Designing a minibinder for a spore coat protein U domain

The target is a spore coat protein U domain-containing protein from Pseudomonadota, and the sequence used here may be a single domain of it. Its binding site is made mostly of beta strands and their adjoining loops, offering both backbone hydrogen-bonding groups and hydrophobic side chains.

Target sequence: MGGSRRAVPSIHKIASLAALMLACALPRPAFAQLAQLSDLSDVSFGTIVNVTSDVSQSQTVCAYSNALFSNYTVRATGSGAGGAFTLASGAATLAYEVQWNSAANQSGGTQLTAGVSQSGFISQGVTPGCTLGLTRSGSMTVILRAAALSAAQAGSYSGTLTLMISPN

Starting minibinder, 78 residues: MRDPKEMSIEEIEAEMRRLAGPGNVYFLPEPPEDPDGPRPFLPRLRILVSMGSDEPDSDEMFDYFVALDAELERRRAQ

In the starting design, binder residues 41 to 49 form a strand that pairs with two stretches of target backbone, around V43 to I48 and G155 to L163. The binder's second helix lies against target R75, T77 and T162 to M164. Every structure and effect described here is predicted, and none comes from a measurement. Each round mutates the best design so far, called the template, and is judged against it.

Round 1 changes F to I at position 41, at the start of the binder strand, and D to E at position 59, in the second helix. This variant is predicted to gain a great deal of affinity. The smaller I41 keeps its backbone bond to target I48 and still touches L149 and Y157, though it gives up the ring's other contacts. Binder E59 retains the salt bridge to target R75, now also rests against it, and adds a hydrogen bond to target S117. Glutamate's longer reach may help, but the two effects cannot be separated. Both mutations enter the template.

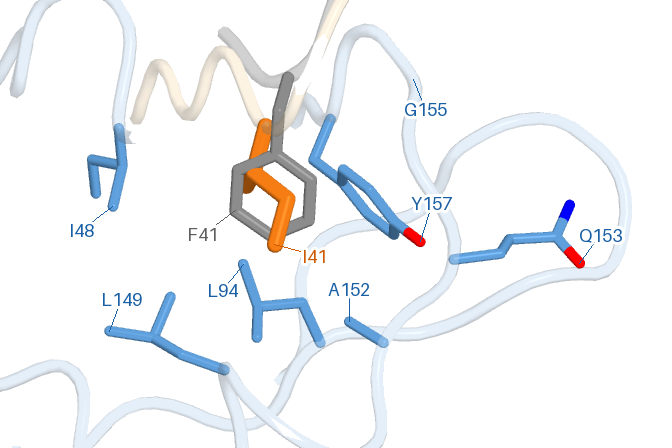
F to I at binder position 41, with the old side chain gray, the new one orange, and target residues including I48, L149 and Y157 blue. These views use one predicted model apiece and draw its polar contacts as dashes; only those that persist from model to model count as bonds in the text.

Round 2 changes L to V at position 42 and R to L at position 46, both in the strand. The change is predicted to hurt binding badly. Both positions keep their backbone bonds, but V42 no longer touches target G46, and L46 loses the arginine's packing and hydrogen bond with target T160. Leucine has no polar tip, so it is probably a poor neighbour for the target's threonine and acidic D42.

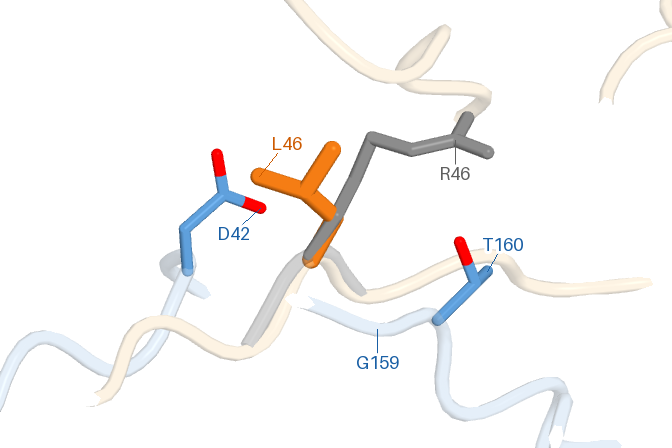
R to L at binder position 46, beside target D42, G159 and T160.

Round 3 changes L to N at strand position 42 and G to W at position 52, in the following loop. The computed verdict is strongly detrimental. N42 loses the contact with target G46, while W52 trades a backbone bond to target A35 for contact with M164. Glycine allows backbone shapes that other residues resist, which may matter in this loop, although either mutation could be responsible.

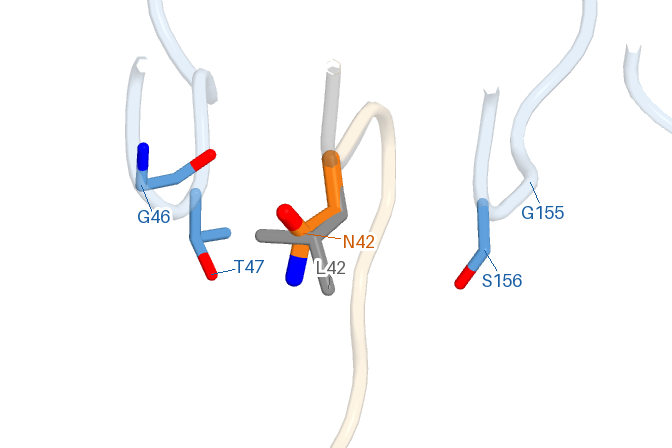
L to N at binder position 42, beside target G46, T47, G155 and S156.

Round 4 changes R to M at strand position 46 and F to D at helix position 62. The variant is expected to lose much of its affinity. No reliable bound arrangement emerges, so only the old contacts offer clues. Binder R46 hydrogen-bonds to target T160 in the template, and binder F62 covers target R75, T77, T162, L163 and M164. A small, charged aspartate seems ill suited to replace so broad a ring.

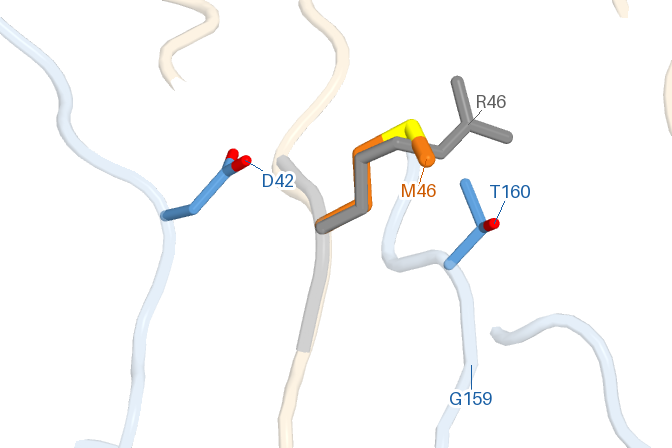
R to M at binder position 46, with target D42, G159 and T160.

Round 5 changes I to Y at position 47 and L to A at position 48, neighbours in the strand. In the model, this hurts binding severely. Y47 finds hydrogen bonds to target S41 and Q59 but leaves the hydrophobic V43 and L161. A48 only grazes the target, and the backbone bonds to target L161 and L163 disappear. The new polar contacts apparently cannot make up for a loosened strand.

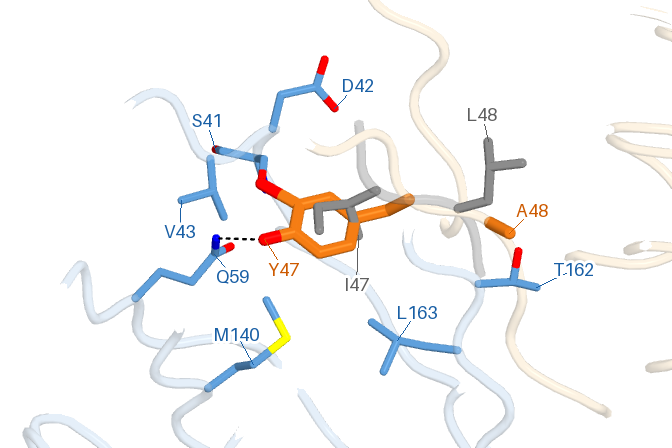
I to Y at binder position 47 and L to A at 48, with target residues including S41, V43, Q59 and L163.

Round 6 changes L to Q at position 42 and L to W at position 48, near opposite ends of the strand. The pair is predicted to be highly detrimental. Q42 exchanges contact with target G46 for hydrogen bonds to T47 and S156, and W48 keeps the leucine's partners. Elsewhere, binder R39 loses its bonds to target G155 and S156, and binder I47 leaves target M140. Accommodating the new side chains may disturb their neighbours.

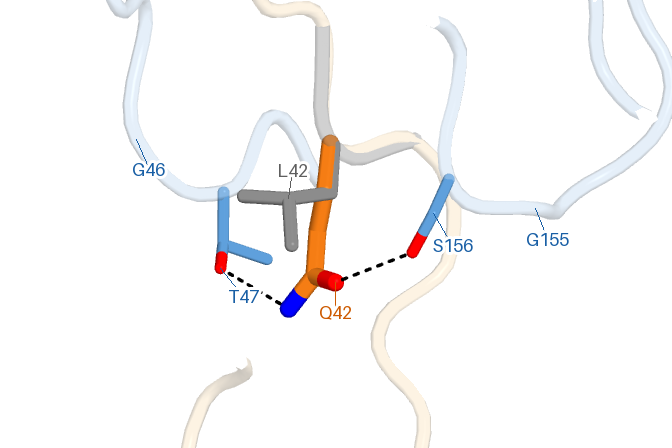
L to Q at binder position 42, near target G46, T47, G155 and S156.

Round 7 changes Y to H at loop position 26 and F to W at helix position 62. The variant's predicted affinity falls sharply. In the template, Y26 touches target D42 and F62 sits on the target patch around T162, but the mutant cannot be placed with confidence. Since aspartate also fares poorly at 62, that patch may prefer phenylalanine's size and shape, though neither replacement is tested alone.

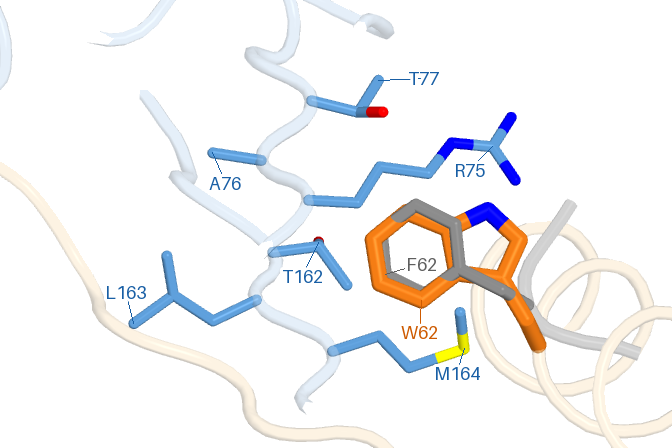
F to W at binder position 62, with target residues including R75, T77, T162 and M164.

Round 8 changes L to E at position 42 and L to A at position 48 of the strand. The change is computed to hurt binding greatly. Like glutamine, E42 bonds to target T47 and S156 and loses G46. This time A48 keeps its backbone bonds, but it no longer reaches target T160. Every replacement for binder L42 so far drops the G46 contact, suggesting that leucine's fit is worth more than added hydrogen bonds.

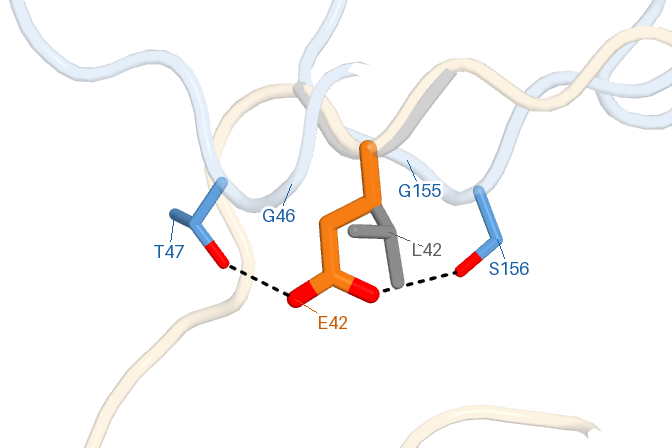
L to E at binder position 42, near target G46, T47, G155 and S156.

Round 9 changes R to K at position 39, in the loop before the strand, and D to S at helix position 63. The modelled verdict is strongly detrimental. K39 keeps the backbone bond to target G155 but loses the hydrogen bond to S156. The short, neutral S63 cannot preserve the salt bridge to target R75, and binder E59 also lets go of target S117. Any of these polar losses could contribute.

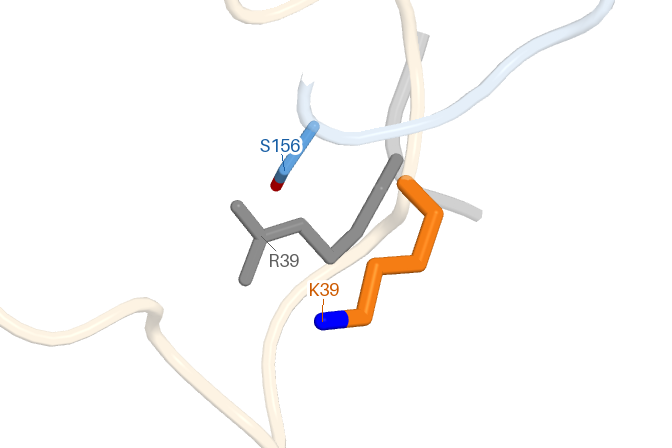
R to K at binder position 39, beside target S156.

Round 10 changes P to I at position 43 and L to Y at position 48, both in the strand. The variant is predicted to lose affinity by a wide margin. I43 gains contact with target L87 and a backbone bond to G46 but leaves target I48, while binder Y48 loses target T162. Binder R39 and P40 also shed contacts, so the rigid proline at 43 may help position the preceding loop.

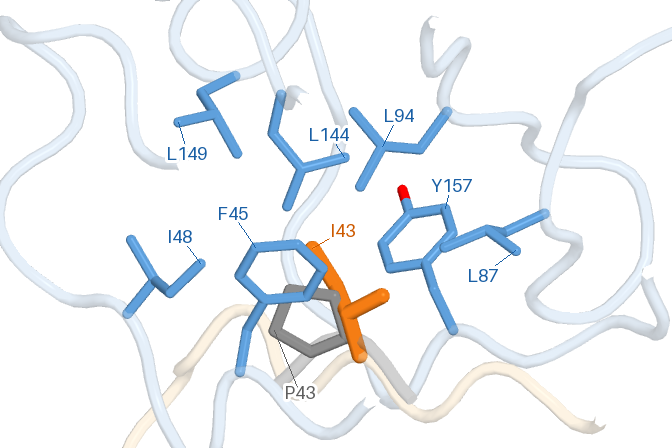
P to I at binder position 43, among target residues including F45, I48, L87, L94 and L144.

Round 11 changes L to P at position 45 and R to K at position 46, in the middle of the strand. This is expected to hurt binding badly. Binder L45 nestles among target L87, Y96, V142 and L161 and bonds to the backbone of V43, whereas P45 merely brushes target D42. K46 retains only packing against target T160, and binder P43 and R44 lose backbone bonds too. Proline lacks the amide hydrogen used in strand pairing, a likely reason the damage spreads.

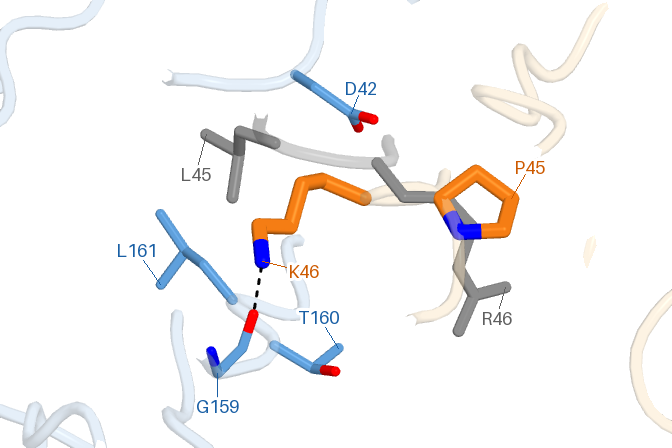
L to P at binder position 45 and R to K at 46, with the old binder laid onto the new pose beside target D42, G159, T160 and L161.

Round 12 changes V to I at strand position 49 and D to P at helix position 63. The computed verdict is detrimental. I49 touches target L37 and L40 just as valine does. P63 loses the salt bridge to target R75, and binder E59 loses its packing against R75 and its bond to target S117. As with serine at 63, removing the charge may loosen this part of the helix from the target.

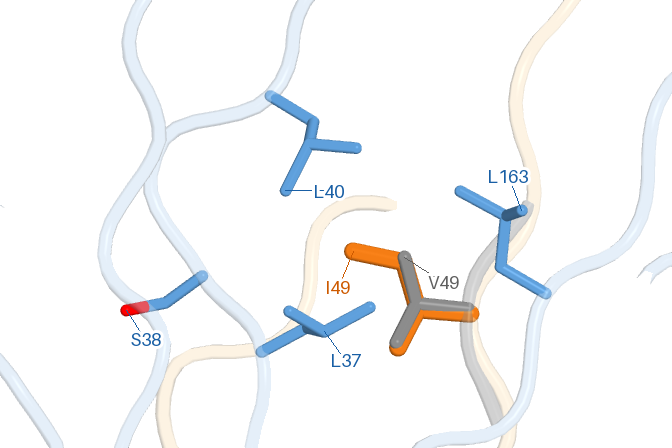
V to I at binder position 49, near target L37, S38, L40 and L163.

Round 13 changes E to Y at loop position 55 and F to V at helix position 65. The variant loses predicted affinity. Y55 gives up the contact with target A32, and the smaller V65 scarcely reaches target T162. Binder D69 picks up a hydrogen bond to target T160, but binder R39 and E59 lose contacts. Thinner coverage of T162 is one plausible cost.

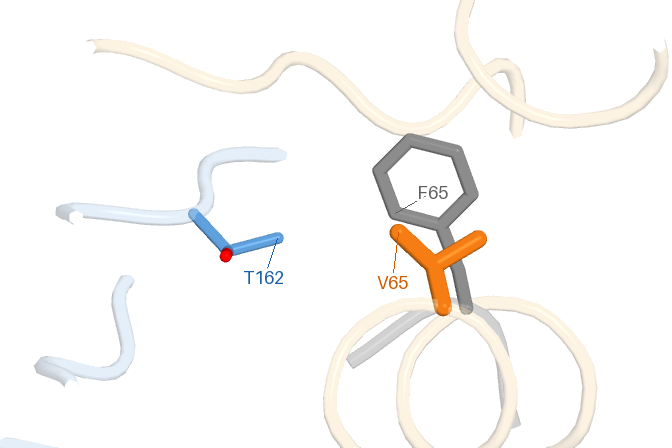
F to V at binder position 65, beside target T162.

Round 14 changes V to A at strand position 49 and D to N at loop position 54. The change is predicted to help binding. A49 keeps target L37 and loses L40, while N54 keeps its hydrogen bonds to target Q33 and loses A32. Binder M51 newly touches target Q36. These contacts do not clearly explain the gain, and neither mutation can take the credit alone. Both join the template.

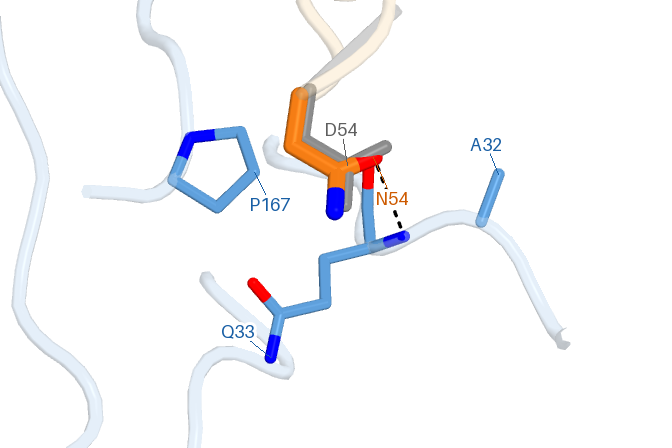
D to N at binder position 54, near target A32, Q33 and P167.

Round 15 changes only P to G at position 40, in the loop just before the strand. The predicted verdict is beneficial. G40 keeps the backbone bond to target G155 but loses the proline's contacts with target T47 and V49, and binder P22 loses a bond to target Q36. Contacts alone therefore do not account for the result. Glycine's flexibility may let the chain enter the strand with less strain. The mutation is carried forward.

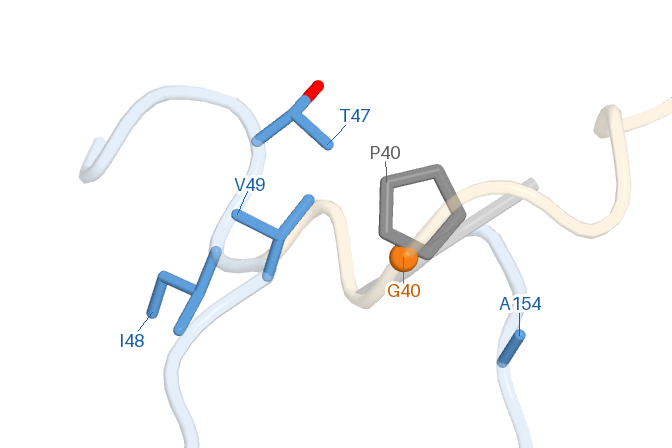
P to G at binder position 40, near target T47, I48, V49 and A154.

The best design comes from round 15 and is predicted to bind far better than the start. It carries P to G at position 40, F to I at 41, V to A at 49, D to N at 54 and D to E at 59.

Final sequence: MRDPKEMSIEEIEAEMRRLAGPGNVYFLPEPPEDPDGPRGILPRLRILASMGSNEPDSEEMFDYFVALDAELERRRAQ

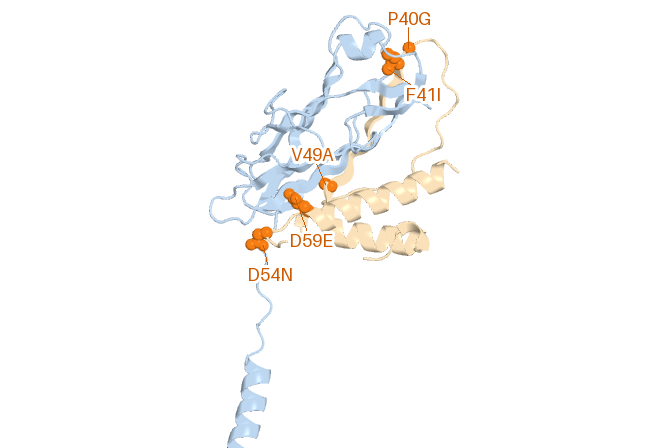
The whole final complex, with the target pale blue, the binder pale orange, and side chains that differ from the start as orange spheres.

For this target, the predictions favor a binder strand that pairs with target backbone on both sides and fills the hydrophobic space between them. On the binder, that means isoleucine at 41 and 47, leucine at 42, 45 and 48, proline at 43, and a long, polar arginine at 46 beside target D42 and T160. Around that core, they favor glycine at binder positions 40 and 52, and a small alanine at 49 together with a neutral asparagine at 54. In the helix, they favor phenylalanines at 62 and 65 over target T162 and glutamate at 59 against target R75. Aspartate at binder position 63 also seems worth keeping, although its salt bridge is not among the final design's contacts.

The predictions argue against proline in the middle of the strand, swapping hydrophobic packing for side-chain hydrogen bonds, resizing the binder's L48 or its helix phenylalanines, and removing acidic residues near target R75. Only glycine at 40 is tested alone, so the other preferences are inferred from paired mutations and their modelled contacts.